Biochemist: A leucine in the last helix of the target sits right against our nanobody's CDR2. The target is an AMP-binding enzyme C-terminal domain-containing protein from Pseudonocardia sp. 73-21.

Target sequence: MVDRYKDIVKSGGKNVSSMRVEAVLHAHPGVLRAAVIGLPHQRWGEAVTAVVVSRPGAVADEKDVLGFCRDRLAGFERPKRVVFADGLPETVGGKVLTYKLRAQLAELYGG

Starting nanobody: EVQLVESGGGLVQTGDSLRLSCAASGSISSIIIMAWFRQAPGKQRELVARVNIFGRTDYADFAKVRFTISRDTAKQTVYLQMSSLRPEDTAVYYCAVRTIFGDYWGQGTQVTVSS

Predicted structure:
């Protein structure tokens, strides 16, 4: 379970690399940090979901970030939604606590 | 840290309506879900209703017909409109929020419905 959550989101029966999606998001000029997780979804099993911390002064909204991904990722790889936050739950060493993001966001697409 | 202030509770009669409010302040930018729970004497705390950042709502069965949750995102305030109140609705009502970092609870507001 832990290694699967680290690298792969299984969405609509397809494997999506969270690291690949994160790399694309980090190329967006308004994105300071991004974490990509799969969240429970009735239709997809898991939905690719981006949690984004914006750079100071950036004005990119969800539409801008999704548009950026549309040009750079296949349809099944693209985040379904973008959640903006002031920071990410991290270890002292700077690793994102993916299990905590999944736990707190688990019901985002419904129960 | 998020602070929650509930208001709007009180003593009312069977059949009355009340509107509860909960204003969130502090580190509010990462709020994902806002919710109302209640706890009657001798019972466990139970979900009444919740609303997420996408506007999706979920209600407990007892609340589906008589209660409505709503959110003002500009004010980071969540409301619970309660109608056709019954003595069984007597409880302390708690506001709760979920952020990406953790969950936070208000101090609660008493709702008492007399016969």
């Amino acid at each position: 379970m832990v290694d699967r959550y680290k690298d792969i989101v299984k969405s609509g029966g397809k494997n999506v690399s969270s690291m690949r999606v994160e790399a694309v998001l980090h190329a967006h000029p308004g994105v300071l940090r991004a974490a990509v997780i799969g969240l429970p979804h009735q239709r997809w099993g898991e939905a690719v979901t981006a949690v984004v911390v914006s750079r100071p002064g950036a004005v990119a909204d969800e539409k801008d970030v999704l548009g950026f991904c549309r040009d750079r990722l296949a349809g099944f790889e693209r985040p379904k939604r973008v959640v903006f936050a002031d920071g990410l739950p991290e270890t002292v060493g700077g690793k994102v606590l993916t299990y905590k993001l999944r736990a707190q966001l688990a019901e985002l697409y419904g129960g | 840290e998020v602070q929650l202030v509930e208001s709007g509770g009180g003593l009312v009669q069977t059949g009355d309506s009340l509107r509860l409010s909960c204003a969130a302040s502090g580190s509010i930018s990462s709020i994902i879900i806002m919710a109302w729970f209640r706890q009657a004497p001798g019972k466990q705390r139970e979900l009444v209703a919740r609303v997420n950042i996408f506007g999706r709502t979920d209600y407990a069965d007892f609340a589906k017909v008589r209660f409505t949750i709503s959110r003002d995102t500009a004010k980071q305030t969540v409301y619970l409109q309660m109608s056709s109140l019954r003595p069984e609705d007597t409880a302390v009502y708690y506001c709760a929020v979920r952020t990406i970092f953790g969950d936070y609870w208000g101090q609660g507001t008493q709702v008492t419905v007399s016969s």

Structural biologist: That leucine is L108, numbering each chain sequentially without an antibody scheme. The site spans its helix, neighbouring strands and loops. Every structure and binding effect here is computed, not measured.

Biochemist: The first design pairs I32V and I53V. The binder's I32, in CDR1, rests on target L105, and I53, in CDR2, on target V83 and L108. Is this variant predicted to be the better binder?

Structural biologist: Yes, predicted better, so it becomes our reference, the best design so far. V32 keeps L105, while V53 only grazes its partners and the binder's F54 now reaches V83. Trimming may let that ring settle in, though neither mutation is isolated.

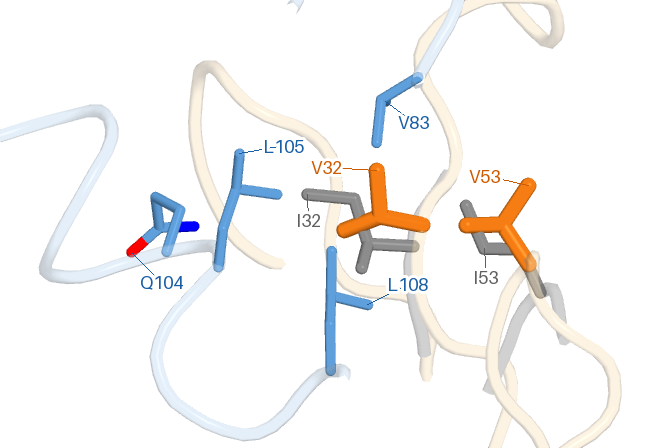
I32V and I53V beside target V83, Q104, L105 and L108, with old side chains gray, new ones orange and target residues blue. Here and below, any dashes link polar atoms that lie close in one sampled model; the text counts only contacts that most of the models share.

Biochemist: S29, in CDR1, hydrogen-bonds to target D86. How does S29A compare with the reference in affinity?

Structural biologist: It is predicted to match closely, and we keep serine. Alanine still leans on D86, so the hydroxyl's bond seems to be worth little.

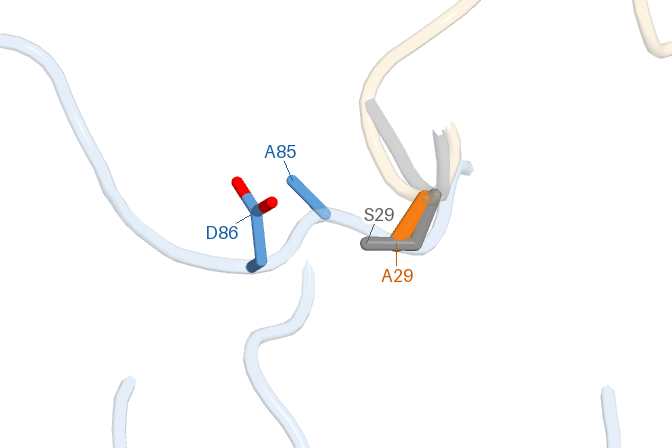
S29A beside target A85 and D86.

Biochemist: D58, in CDR2, has no lasting contact with the target. Does D58P leave binding intact?

Structural biologist: Yes, and it improves predicted binding, so it joins the reference. Proline meets the target's terminal G111. The binder's R50 and R56 gain hydrogen bonds to the backbones of G111 and Y109, and V53 settles against L108. Proline may stiffen this stretch, and removing a negative charge near the target's acidic end could also help.

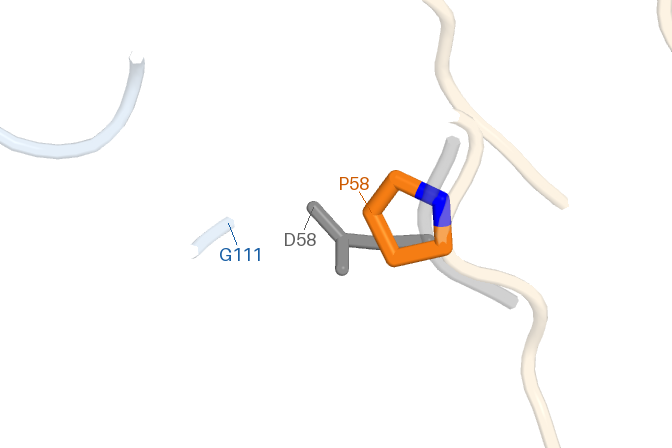
D58P beside target G111.

Biochemist: The binder's D103, in CDR3, hydrogen-bonds to target Q104. Say we engineer in D103S. Gain, loss, or no real change?

Structural biologist: A large predicted loss. Serine lets go of Q104, and the backbone hydrogen bonds from binder T99 and F101 to target Q104 and K100 disappear too. New polar contacts from the binder's R56 and R98 don't compensate. The aspartate probably holds CDR3 in register along the helix.

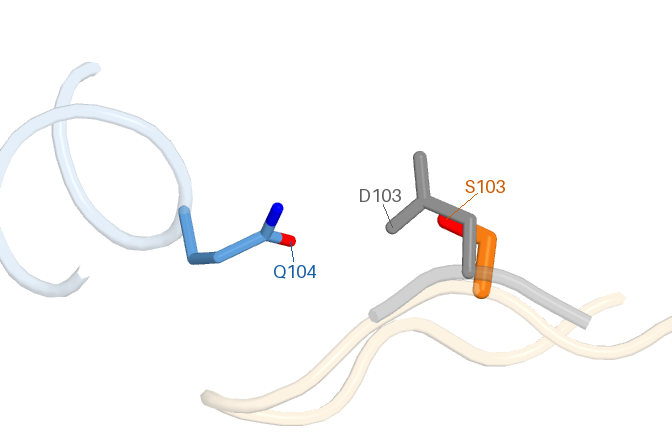
D103S beside target Q104.

Biochemist: The binder's F54 lies against target R81, V83, L108 and Y109. Its F101 covers target G87, L88 and P89 and makes that backbone bond to K100. Would F54M with F101E disrupt binding?

Structural biologist: Yes, severely, in the prediction, and no reliable bound arrangement emerges. Losing both rings and putting a charge against a largely nonpolar loop could explain it, but I can't divide the blame.

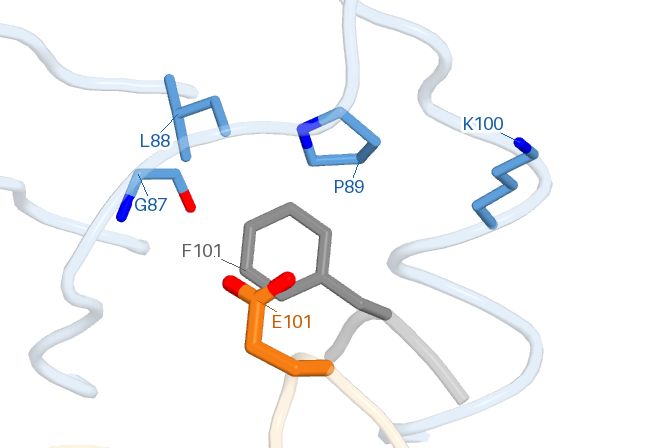
F101E with target G87, L88, P89 and K100.

Biochemist: Take V53A together with D103S, where the binder's valine touches target L108 and its aspartate bonds to Q104. Stronger than the reference, or weaker?

Structural biologist: Much weaker, as modelled. Alanine hardly reaches L108, serine releases Q104, and the same CDR3 backbone bonds vanish. D103S does comparable damage alone, so this says little about alanine.

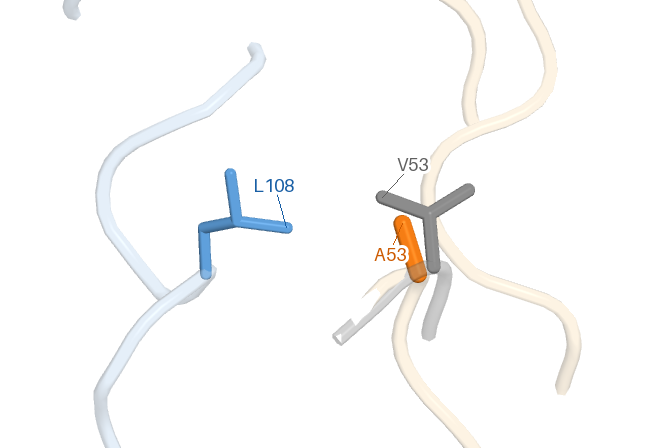
V53A beside target L108.

Biochemist: Now V53S with P58D, changing the binder residues that meet target L108 and G111. Is that predicted to be better?

Structural biologist: No, predicted far worse. Serine only brushes L108, and aspartate only brushes G110. The R50 and R56 hydrogen bonds that arrived with proline are gone, as is F54's contact with Y109. Undoing D58P probably contributes, and a hydroxyl is a poor partner for leucine.

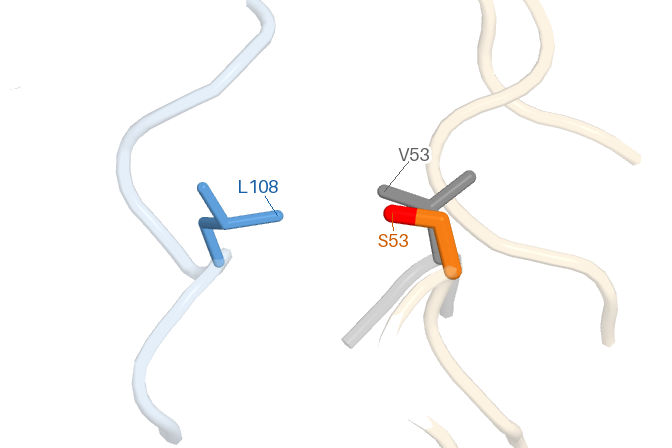
V53S beside target L108.

Biochemist: R98, in CDR3, lies along target Q104. How does R98H compare in affinity?

Structural biologist: It falls far short in the prediction, with no trustworthy placement on the target. Histidine is shorter and mostly uncharged, so it may lack the reach and charge suited to a helix face bearing Q104 and E107.

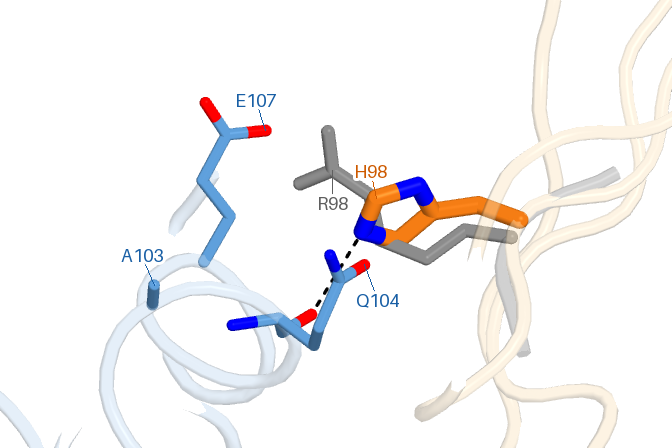
R98H with target A103, Q104 and E107.

Biochemist: N52, in CDR2, touches target L108 and hydrogen-bonds to its backbone. Does N52Q leave binding intact?

Structural biologist: No, predicted binding is badly impaired. Yet glutamine keeps those interactions and adds a bond to the backbone of E107, while binder V32 gains L108. The contacts don't explain this loss.

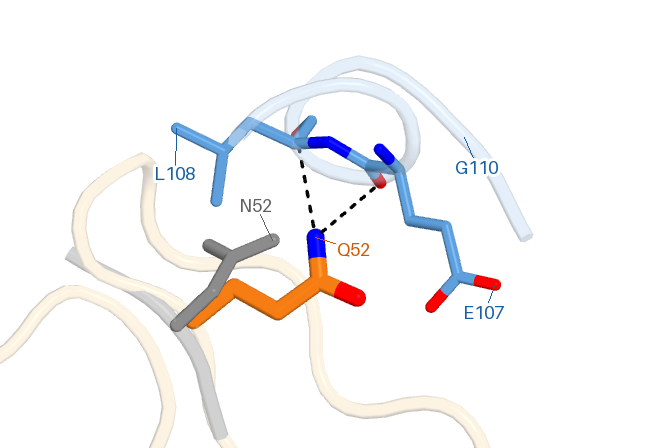
N52Q beside target E107, L108 and G110.

Biochemist: Say we make R50K and I100F. R50, in CDR2, forms a salt bridge with target E107, and touches and hydrogen-bonds to G111. The binder's I100, in CDR3, touches target L101. Gain, loss, or no real change?

Structural biologist: A predicted gain, and both enter the reference. F100 spreads across target V51, V83, A85, L88, P89, L101 and L105. K50 gives up G111 but keeps the E107 salt bridge, which binder R98 now joins. Binder S29 switches to D86's backbone, while S30 and R56 lose their backbone bonds to the target. Filling that hydrophobic hollow is the likeliest benefit, though the mutations aren't separated.

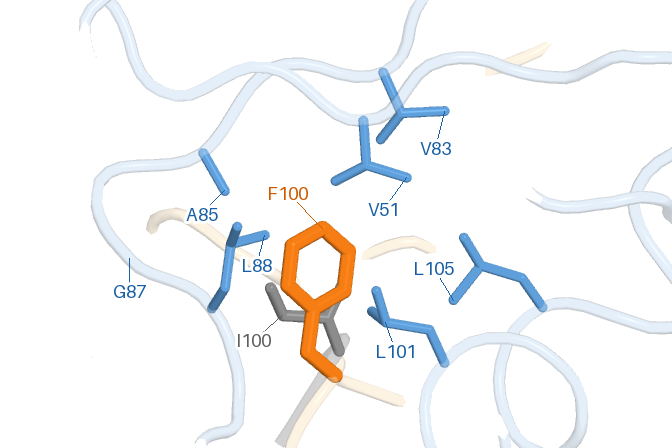
I100F among target V51, V83, A85, G87, L88, L101 and L105.

Biochemist: The binder's S29 now touches target D86 and bonds to its backbone, and R56 lies over target Y109 and G110. Would S29T with R56K disrupt binding?

Structural biologist: Yes, it is predicted to weaken. Threonine still hydrogen-bonds to D86, but lysine only skims L108 and Y109. Since the charge is preserved, I suspect arginine's broad, flat end matters, although threonine could share responsibility.

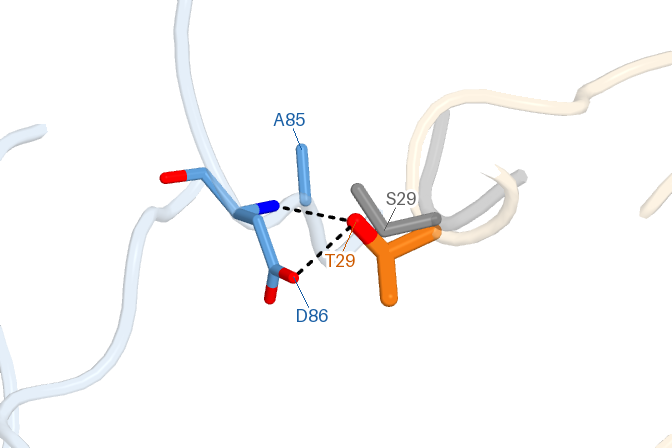
S29T beside target A85 and D86.

Biochemist: Consider K50W with F54E. The binder's lysine pairs with target E107, and its phenylalanine sits among R81, V83, L108 and Y109. Stronger or weaker?

Structural biologist: Far weaker by prediction, and the complex has no dependable geometry. Tryptophan cannot form the salt bridge, and glutamate would bring charge into a mostly greasy site, even with R81 nearby. Either could be responsible.

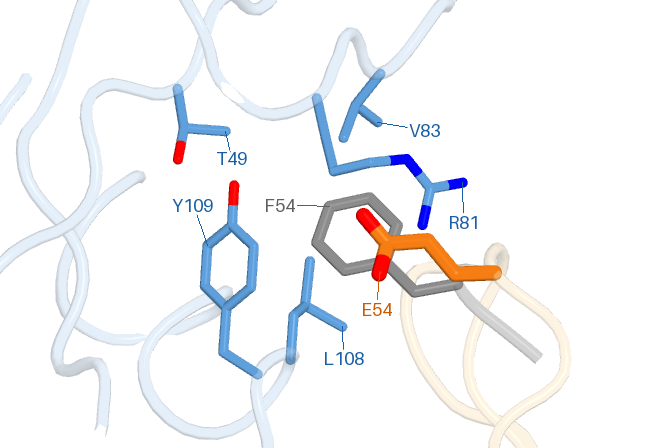
F54E, laid onto the earlier design's pose, with target T49, R81, V83, L108 and Y109.

Biochemist: And F54Y alone, for the ring in that same site between target V83 and L108? Is it predicted to be better?

Structural biologist: No, predicted far worse, again without a credible binding mode. Only a hydroxyl is added, so I infer that the site lacks either room or a hydrogen-bond partner for it.

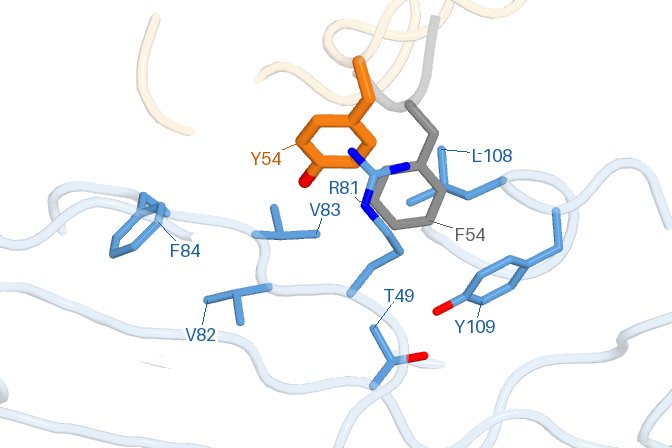
F54Y, laid onto the earlier design's pose, with target T49, R81, V83, L108 and Y109.

Biochemist: S30, in CDR1, just grazes target A85, and binder R56 covers Y109 and G110. How does S30K with R56A compare?

Structural biologist: Its predicted affinity falls well short. Lysine reaches target D86 and G87, but alanine loses hold of the target. Binder I33 also leaves L108, and F100 leaves L88. Removing the arginine may loosen the wider interface, though lysine could also be disturbing the loop beside F100.

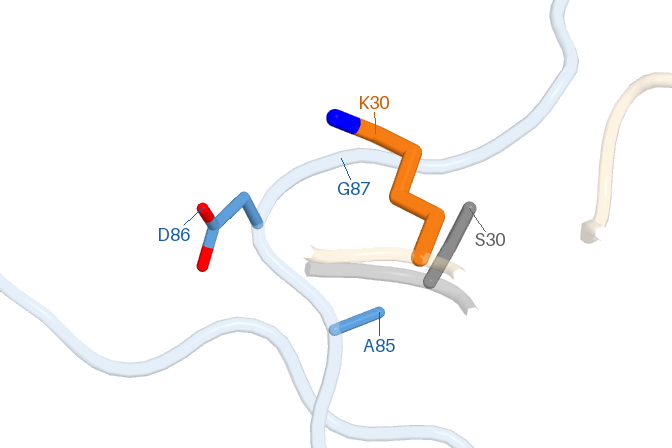
S30K beside target A85, D86 and G87.

Biochemist: The binder's F54 occupies its site by target V83, and R98 meets Q104 and pairs with E107. Does F54L with R98F leave binding intact?

Structural biologist: No, it is expected to impair binding heavily. Leucine keeps R81, L108 and Y109 but misses V83. F98 scarcely meets Q104 and cannot form the salt bridge, and binder I33 slips off E107 and L108. Other nonpolar contacts appear, but apparently can't replace the ring and the charge.

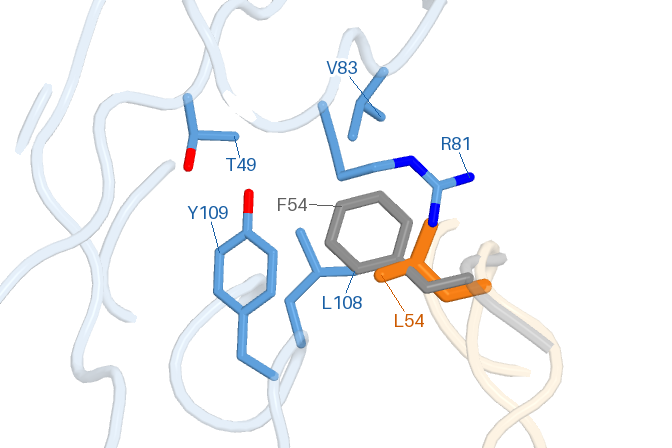
F54L among target T49, R81, V83, L108 and Y109.

Biochemist: Say we engineer in just F54I, replacing the ring against target R81, V83, L108 and Y109. Gain, loss, or no real change?

Structural biologist: A large computed loss. Isoleucine also misses V83, although binder V53 picks it up. I33 again leaves the helix, and S29 loses its bond to D86's backbone. Taken with tyrosine, this suggests the site needs phenylalanine's shape as well as its hydrophobicity.

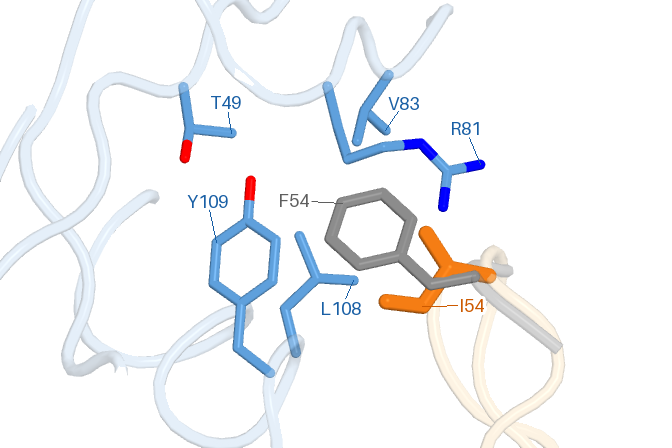
F54I among target T49, R81, V83, L108 and Y109.

Biochemist: Would S29N with R56S disrupt binding? Those binder positions currently meet target D86, and Y109 and G110, respectively.

Structural biologist: Yes, predicted binding drops sharply. Asparagine still hydrogen-bonds to D86, but serine makes no lasting contact, and binder F100 loses L88 and P89. Every design replacing R56 does worse, which implicates the arginine, though each carries a second mutation.

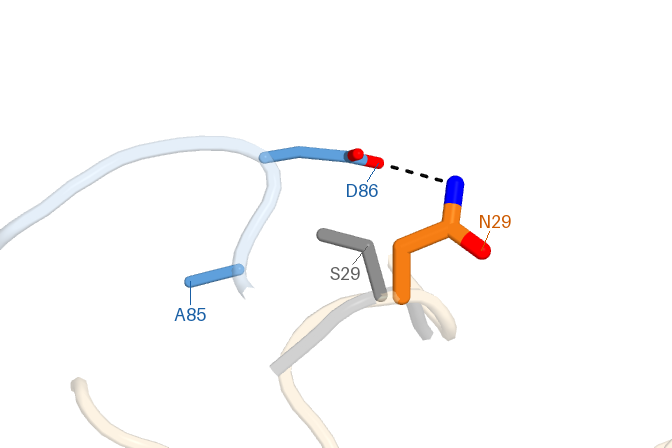
S29N beside target A85 and D86.

Biochemist: Which design comes out best overall?

Structural biologist: The one carrying I32V, R50K, I53V, D58P and I100F. It is predicted to bind far better than the starting nanobody, with a confidently modelled interface.

Final sequence: EVQLVESGGGLVQTGDSLRLSCAASGSISSIVIMAWFRQAPGKQRELVAKVNVFGRTPYADFAKVRFTISRDTAKQTVYLQMSSLRPEDTAVYYCAVRTFFGDYWGQGTQVTVSS

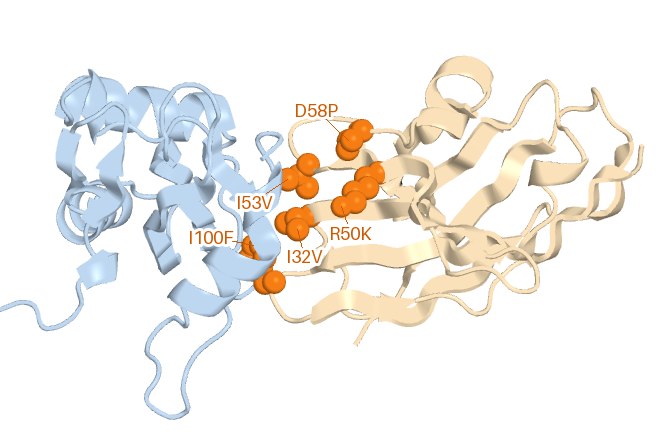
The final complex, with the target pale blue, the binder pale orange and side chains that differ from the start as orange spheres.

Biochemist: So what does this target want from a binder?

Structural biologist: The predictions favor phenylalanine at binder position 54, between target V83 and L108, and at 100, in the hollow lined by V51, L88, L101 and L105. Binder F101 covers the adjoining loop. Valines at 32 and 53 suit the helix's leucines, and proline at 58 suits the target's tail.

Around that core, they favor positive side chains at binder 50 and 98 facing target E107, arginine at 56 over Y109 and G110, asparagine at 52 for L108's backbone, and aspartate at 103 for Q104. Position 29 tolerates alanine. They argue against adding a hydroxyl to F54 or making it aliphatic, lengthening N52, and shortening R98, D103 or probably R56. Even a conservative swap that gains contacts can lower predicted binding here.